# Editing a nanobody against excinuclease ABC subunit C

The target is excinuclease ABC subunit C from Candidatus Giovannonibacteria, possibly a single domain of it.

Target sequence: MYFVYVLQSQKDGIIHIGSTGNVEKRLLAHNAGKVSYTKHKKPWQLIYREEVRDKHRAFSLERFYKTPQGQSILKKKIESKSQA

Starting nanobody, numbered sequentially along the chain like the target: EVQLQASGGGFVQPGGSLRLSCAASGYIFSSRVMGWFRQAPGKEREFVSAITSGSGGTTYYADSVKGRFTISRDNSKNTVYLQMNSLRAEDTATYYCAPAWRFESSTRFVPFDYWGQGTQVTVSS

This is the structural model for those sequences.
């Protein structure tokens, strides 16, 4: 079981989209500075996660969310989940 | 229902000042980057300013307002403020607040669609 997740930097507001088998462990690694491409923008807040059936689908969905069309869809999903 | 409420707008002469405020529900505000956006008639909504939620809060400004506008936040009141000084006719717009993010390759902030009421700012002689 895999997840696509979205973090927001509390330093500069940029988002990071990733995929992992364990969101809690991955978030701790980002905030501990153990991930080189995100360490300079810590602390990070988890603002969204979505379960995906396997690693390949998670990676494909991650890439889609990085496109303009995917970002529009992702925004709506985040907005709906925050209200629910 | 989204609960974002901007206020403090009005009529002002060029060179004048106004202070806008925006109260938000706690779950929208407390962990979020907050932004101010504005829309003049016949124009698209544009970014004005943003402030992060971290300790001390990092501030961002559109080039057109740098040095004139100051964003701040009071986390105990779930409120973000915009102090607008040296106002000009081109600042005339409806001002909105929203939580915001920016994409990896972008320097501009994009608002979440949690729009509440805007507040009208009109600068004319």
């Amino acid at each position: 079981m895999y997840f696509v997740y979205v973090l927001q930097s509390q330093k500069d507001g940029i988002i990071h989209i990733g995929s992992t088998g364990n969101v809690e462990k991955r978030l701790l690694a980002h905030n501990a500075g153990k991930v080189s491409y995100t360490k300079h923008k810590k602390p990070w807040q988890l603002i969204y996660r979505e379960e995906v059936r396997d690693k390949h689908r998670a990676f494909s969905l991650e890439r889609f969310y990085k496109t303009p069309q995917g970002q529009s869809i992702l925004k709506k999903k985040i907005e709906s989940k925050s209200q629910a | 229902e989204v609960q974002l409420q901007a206020s403090g707008g009005g009529f002002v002469q060029p060179g004048g000042s106004l202070r806008l405020s925006c109260a938000a529900s706690g779950y929208i505000f407390s962990s979020r980057v907050m932004g101010w956006f504005r829309q003049a008639p016949g124009k698209e909504r544009e970014f004005v300013s943003a402030i992060t939620s971290g300790s001390g809060g990092t501030t961002y400004y559109a080039d057109s307002v740098k040095g004139r506008f100051t964003i701040s936040r009071d986390n105990s009141k779930n409120t973000v403020y915009l102090q607008m000084n040296s106002l000009r006719a081109e600042d005339t717009a409806t001002y909105y607040c929203a939580p915001a993010w920016r994409f990896e390759s972008s320097t501009r902030f994009v608002p979440f669609d949690y729009w509440g009421q805007g507040t009208q700012v009109t600068v004319s002689s």

All structures and binding effects described here are computed predictions, not measurements.

## Asp113 to Glu and Tyr114 to Leu

The first mutant changes the binder's Asp113 to Glu and Tyr114 to Leu, both in CDR3, and predicted affinity stays about the same. One edit lengthens an acidic side chain, and the other replaces a phenol with an aliphatic group. Neither design can be placed reliably on the target, so there are no contacts to compare. The starting nanobody remains the current lead.

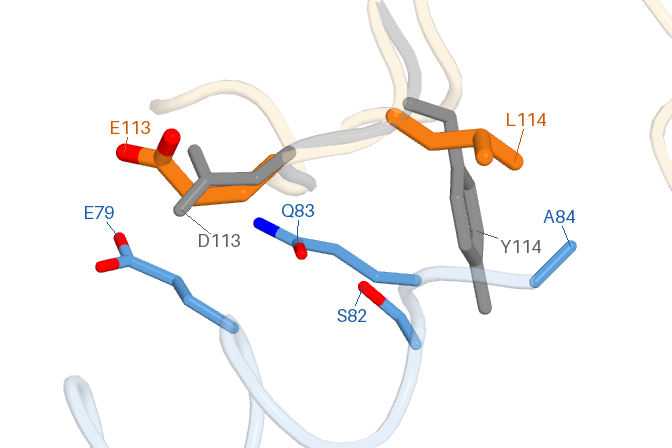
Asp113 to Glu and Tyr114 to Leu near target Glu79, Ser82 and Gln83, with the old binder laid onto the new pose, old side chains in gray, new ones in orange and target residues in blue. In every panel, a dashed line is a polar contact in that particular model; the discussion ignores those that don't recur across predictions.

## Phe103 to Leu

Changing Phe103 to Leu in the binder's CDR3 is expected to neither help nor hurt. Leucine keeps the position hydrophobic but gives up the flat aromatic ring. The binding mode remains uncertain, and the edit is dropped.

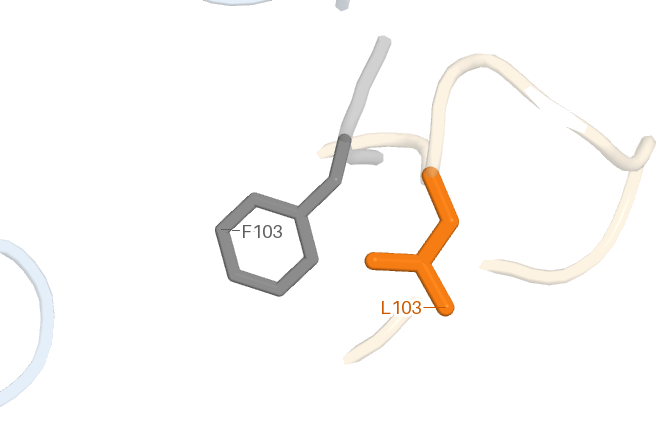
Phe103 to Leu, with the old binder laid onto the new pose and no target residue near enough to draw.

## Thr52 to Asp

Thr52 to Asp, in the binder's CDR2, is predicted to weaken binding relative to the current lead. A small, neutral, branched side chain becomes a charged one, which is costly to bury without a partner. With no dependable model of either complex, that explanation is only a possibility. Thr52 stays.

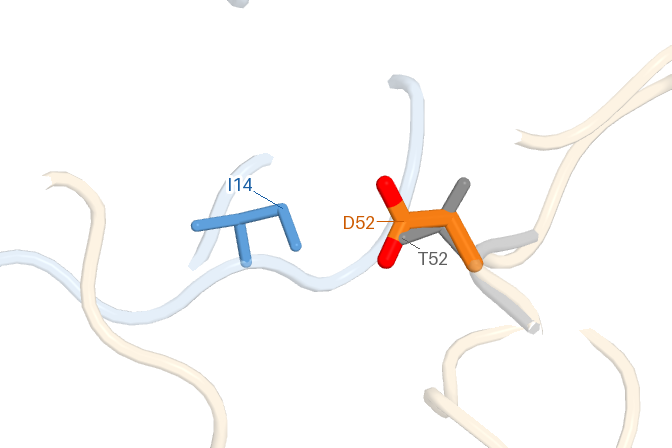
Thr52 to Asp near target Ile14, with the old binder laid onto the new pose.

## Thr52 to Gln

With the binder's Thr52 changed to Gln, predicted affinity decreases. Glutamine is neutral, so charge alone cannot account for both losses here. The position may favor threonine's compact, branched shape, although the placement is too uncertain to tell. The current lead is unchanged.

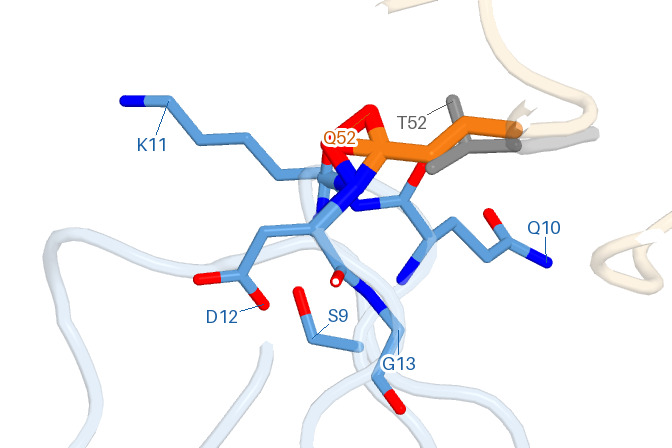
Thr52 to Gln beside the target stretch from Ser9 to Gly13.

## Val33 to Gln and Arg102 to Met

This mutant combines Val33 to Gln in the binder's CDR1 with Arg102 to Met in CDR3, and the pair is expected to hurt. The first edit makes a small hydrophobic position polar, while the second removes a positive charge. No trustworthy contacts are available to show which matters, and neither is kept.

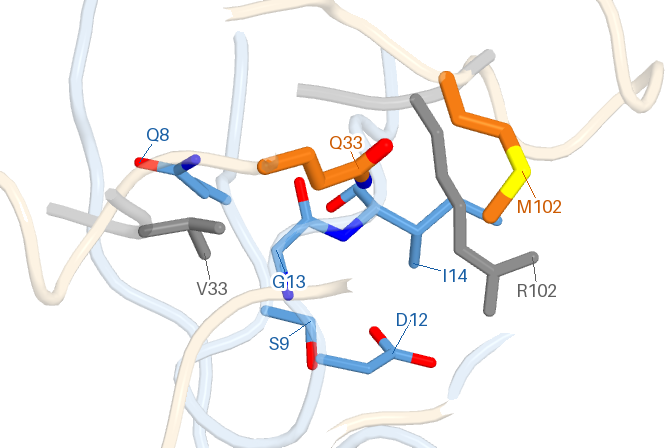
Val33 to Gln and Arg102 to Met, with target Gln8, Ser9, Asp12, Gly13 and Ile14.

## Arg102 to Asn

On its own, the binder edit Arg102 to Asn is predicted to weaken binding. Asparagine can still form hydrogen bonds, but it has neither arginine's reach nor its charge. Either property could matter, and the unresolved binding mode cannot distinguish them. The current lead keeps Arg102.

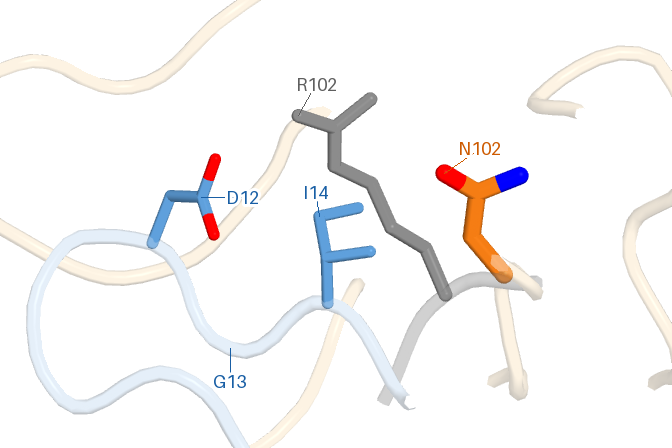
Arg102 to Asn near target Asp12, Gly13 and Ile14.

## Pro111 to Ala

Predicted affinity barely moves when the binder's Pro111 is changed to Ala. Removing a proline generally frees the backbone, but that flexibility in CDR3 does not produce a well-defined complex. The edit is set aside.

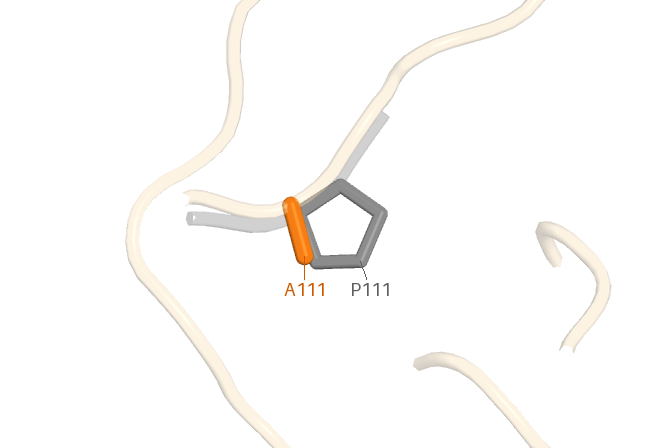
Pro111 to Ala, with no target residue within drawing distance.

## Gly54 to Arg and Arg102 to Asn

Pairing Gly54 to Arg in the binder's CDR2 with Arg102 to Asn decreases predicted affinity. Again, no contacts can be assigned. Since Asn102 is already unfavorable alone, the effect of Arg54 is unclear, except that restoring a positive charge there does not rescue the mutant. Both edits are discarded.

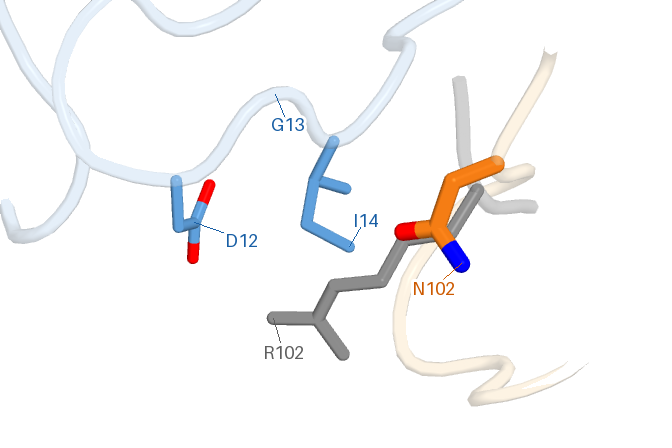
The Arg102 to Asn edit of this pair, with target Asp12, Gly13 and Ile14.

## Trp101 to His and Pro111 to Lys

Together, Trp101 to His and Pro111 to Lys in the binder's CDR3 are expected to hurt. Histidine is a smaller, more polar ring, and lysine adds charge while removing proline's backbone constraint. The docking remains ambiguous and the two effects cannot be separated. The starting nanobody is still the current lead.

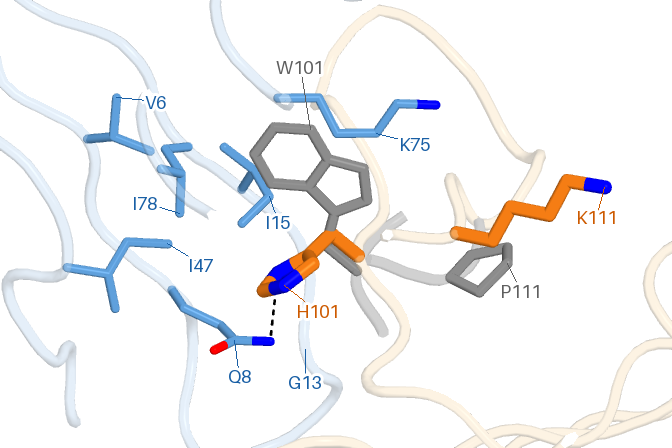
Trp101 to His and Pro111 to Lys, with target residues including Ile15, Ile47, Lys75 and Ile78.

## Phe103 to Trp

Changing the binder's Phe103 to Trp is predicted to strengthen binding, and the complex now has a well-defined arrangement. Trp103 rests against the target's Ile15, Ile17 and Gln71 and forms a hydrogen bond with Gln71.

Tryptophan offers a broad hydrophobic face together with a ring NH that can donate a hydrogen bond. That combination plausibly suits a patch where isoleucines meet a polar amide, and neither phenylalanine nor leucine supplies it. This mutant becomes the current lead.

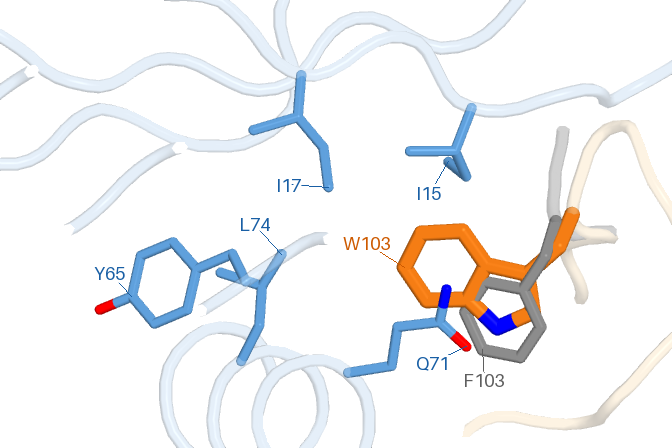
Phe103 to Trp among target Ile15, Ile17, Tyr65, Gln71 and Leu74.

## Ser31 to Phe

Ser31 to Phe, in the binder's CDR1, leaves predicted affinity essentially unchanged. Ser31 lies against the target's Gln45 and hydrogen-bonds to it through both side chain and backbone, whereas Phe31 only grazes Gln8 and Gln45. Losing those bonds has little apparent cost, perhaps because water can satisfy the same polar groups. The current lead retains Ser31.

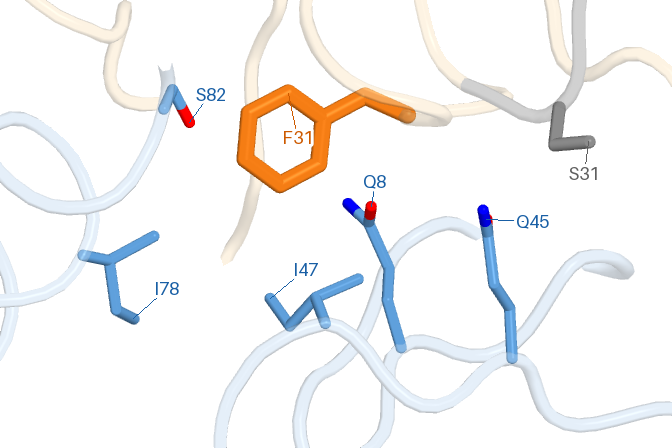
Ser31 to Phe near target Gln8, Gln45 and Ile47, with the old binder laid onto the new pose.

## Asp113 to Arg

Reversing a binder charge with Asp113 to Arg is expected to make little difference. Asp113 forms a salt bridge with the target's Lys75 and a backbone hydrogen bond to Glu79, but its negative charge also sits close to that glutamate. Arg113 makes only glancing contact with Glu79.

Elsewhere, the binder's Trp103 loses its contact with target Ile17 and its bond to Gln71, and binder Pro111 loses a backbone bond to Lys75. In exchange, binder Arg32 bonds to target Gln45 and binder Phe112 reaches Ile47. These gains, with relief of the charge repulsion, may offset the losses. Asp113 stays.

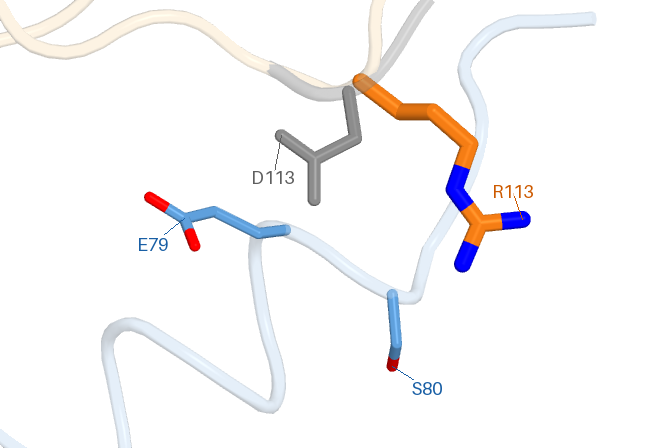
Asp113 to Arg near target Glu79 and Ser80, with the old binder laid onto the new pose.

## Thr107 to Ser and Phe109 to Trp

Predicted affinity increases when the binder's CDR3 receives both Thr107 to Ser and Phe109 to Trp. Position 107 has no consistent contact with the target before or after. Phe109 merely brushes the target's Asp12 and Gly13, while Trp109 settles against Gly13. The binder's Glu104 also gains a hydrogen bond to target Tyr37.

Glycine leaves its backbone exposed, which can make a good surface for a wide, flat ring. Trp109 is therefore a plausible contributor, but Ser107 could influence the loop's shape, and neither edit is tested alone. Both enter the current lead.

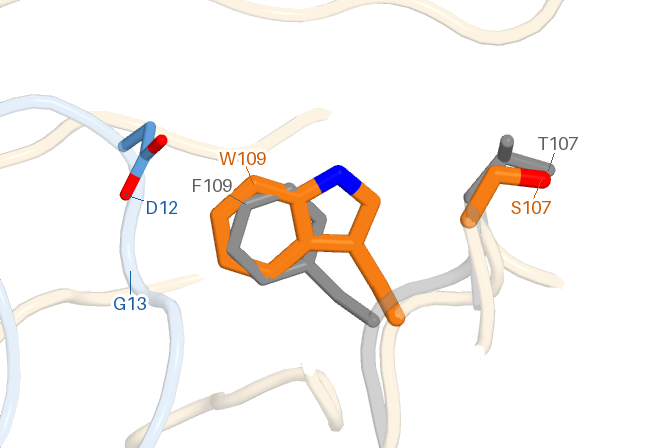
Thr107 to Ser and Phe109 to Trp, with target Asp12 and Gly13.

## Phe112 to Leu

The binder edit Phe112 to Leu has no appreciable effect on predicted affinity. Phe112 lies along a target helix, touching Lys75, Ile78 and Glu79. Leucine keeps the contacts with Lys75 and Glu79 but loses Ile78. A nonpolar side chain seems sufficient here, probably because it can cover the hydrocarbon stems of those charged residues. With nothing gained, Phe112 is retained.

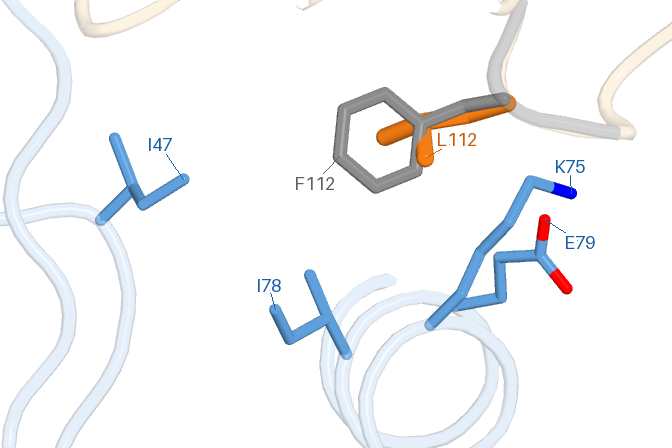
Phe112 to Leu beside target Ile47, Lys75, Ile78 and Glu79.

## Trp101 to Phe

Changing the binder's Trp101 to Phe is predicted to strengthen binding greatly. Trp101 touches the target's Ile15, Ile47, Lys75 and Ile78, and the smaller Phe101 keeps only Ile15 and Lys75. Around it, binder Trp103 gains contact with target Lys75 and binder Trp109 with target Asp12, while binder Val110 loses its contact with Lys75.

The contacts at position 101 alone do not explain so large a gain. One inference is that a smaller hydrophobic ring lets the rest of CDR3 seat better. Histidine is also smaller, but it is more polar and its unfavorable result comes with a second edit, so the comparison is loose. The Phe101 mutant becomes the current lead.

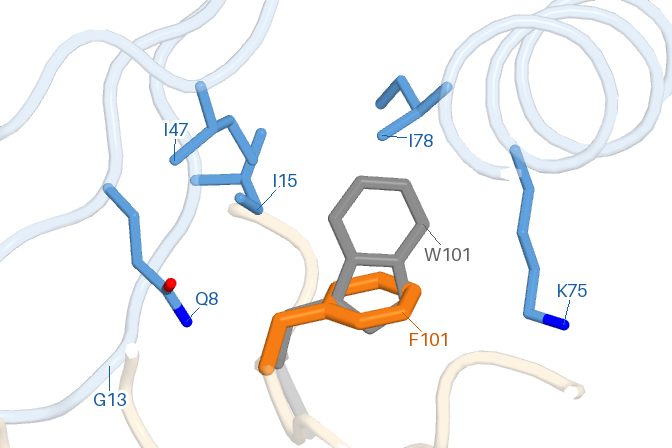
Trp101 to Phe, with target residues including Ile15, Ile47, Lys75 and Ile78.

## Trp103 to Phe

Returning the binder's Trp103 to Phe decreases predicted affinity. In the current lead, Trp103 lies against the target's Gln71 and Lys75. Phe103 touches Ile15 and Gln71 but misses Lys75, and binder Trp109 loses contact with target Asp12.

Tryptophan is thus favored over phenylalanine in two different backgrounds. Its earlier hydrogen bond to Gln71 is not evident in the current lead, which suggests that the larger ring surface is the more lasting advantage. Trp103 stays.

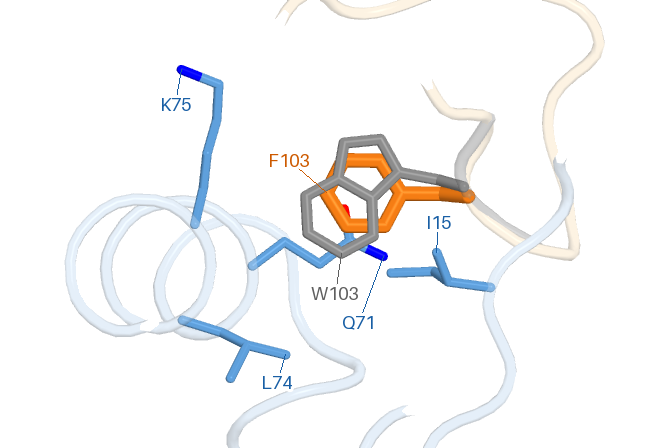
Trp103 to Phe among target Ile15, Gln71, Leu74 and Lys75.

## Ser105 to Val and Tyr114 to Asn

Combining Ser105 to Val with Tyr114 to Asn in the binder's CDR3 is expected to hurt substantially. Ser105 has no persistent target contact, and Val105 only skims the target's Ile14. Tyr114 leans on target Glu79 and hydrogen-bonds to its backbone and to Ser82. Asn114 gives these up, instead touching and bonding to target Gln83.

Losing tyrosine's grip on the helix is a plausible cause, though valine may also disturb the loop. The earlier mutant carrying Leu114 shows no such penalty, but it has no reliable binding mode to disrupt. Neither edit is carried forward.

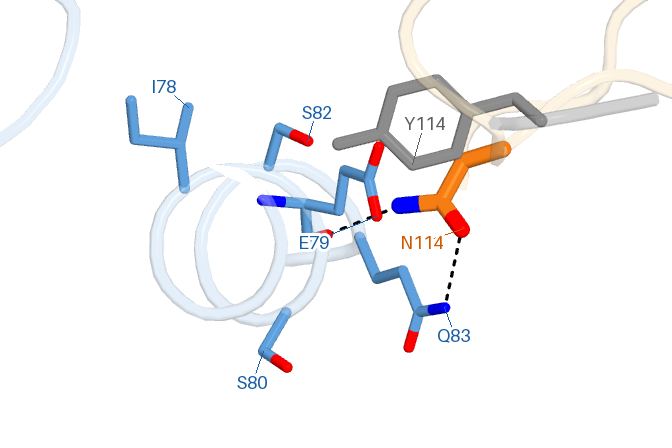
The Tyr114 to Asn edit of this pair, near target Ile78, Glu79, Ser82 and Gln83.

## Phe112 to Glu

With the binder's Phe112 changed to Glu, predicted affinity decreases sharply. Of phenylalanine's contacts with target Lys75, Ile78 and Glu79, the glutamate keeps only Glu79. It adds a hydrogen bond to target Ser82, as does binder Arg32, but binder Tyr114 loses its packing and its hydrogen bond with Glu79.

Since leucine is tolerated here, the missing ring is unlikely to be the main problem. More likely, a carboxylate is poorly suited to covering a nonpolar patch next to another acid, and the new hydrogen bonds cannot compensate. The current lead keeps Phe112.

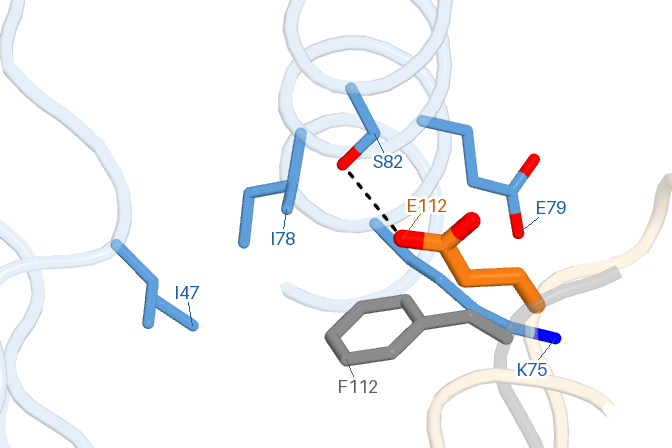
Phe112 to Glu near target Lys75, Ile78, Glu79 and Ser82.

## Val33 to Gly

Val33 to Gly, in the binder's CDR1, is predicted to leave binding about where it is. Valine's side chain touches the target's Gln8, whereas glycine reaches it through a backbone hydrogen bond. Binder Ser31 gains contact with target Gln45, and binder Thr52 shifts from target Gln10 to Lys11 and Asp12. Hydrogen bonds from binder Ser53 to target Gln10 and from binder Tyr60 to the Lys11 backbone disappear. The exchanges appear to balance, and Val33 is kept.

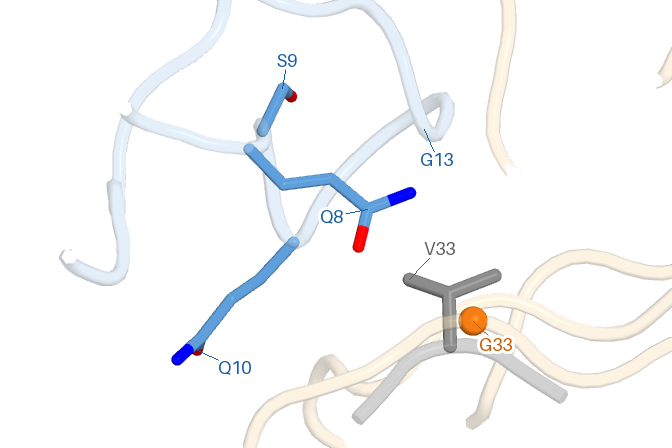
Val33 to Gly beside target Gln8, Ser9, Gln10 and Gly13.

## The best design

The best design is the mutant from the Trp101 to Phe step. It carries Trp101 to Phe, Phe103 to Trp, Thr107 to Ser and Phe109 to Trp, all in CDR3. Its predicted affinity is far higher than that of the starting nanobody, and its interface is modelled with confidence.

Its sequence is: EVQLQASGGGFVQPGGSLRLSCAASGYIFSSRVMGWFRQAPGKEREFVSAITSGSGGTTYYADSVKGRFTISRDNSKNTVYLQMNSLRAEDTATYYCAPAFRWESSSRWVPFDYWGQGTQVTVSS

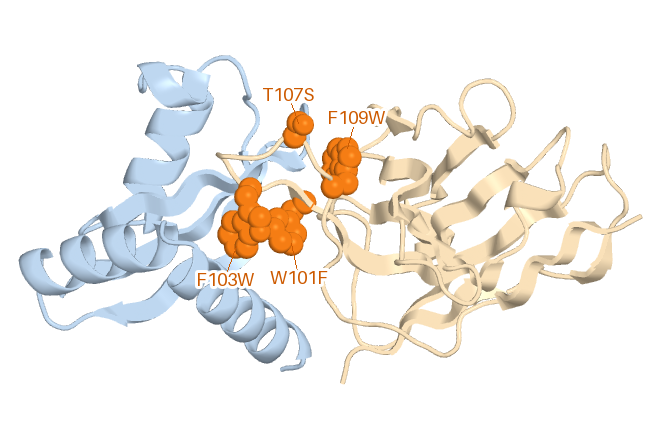
The whole complex, with the target in pale blue, the binder in pale orange and the side chains that differ from the start as orange spheres.

## What this target wants from a binder

The predictions favor a CDR3 that covers the target's Ile15 and the helical surface from Gln71 to Glu79 with well-fitted hydrophobic side chains. Binder position 101 prefers Phe to Trp against Ile15 and Lys75, while position 103 prefers the larger Trp against Gln71 and Lys75. Position 112 needs a nonpolar residue, with Phe and Leu both acceptable. Trp109, over target Asp12 and Gly13, is favored together with Ser107.

Polar contacts surround this core. Binder Arg102 forms a salt bridge with target Asp12 and pairs backbone to backbone with Gly13 and Ile15, and its reach and charge may be why replacements fare poorly. Binder Thr52, Ser53 and Tyr60 hold the target's loop from Gln10 to Asp12, binder Glu104 bonds to target Tyr37, and binder Tyr114 bonds to target Glu79 and Ser82. Binder positions 31, 33 and 113 each tolerate a very different side chain.

The predictions argue against Glu at binder position 112, Asp or Gln at 52, Asn at 102, and the combination of Val105 with Asn114. Overall, they favor matching the size and polarity of each side chain to its patch over simply adding bulk or hydrogen bonds.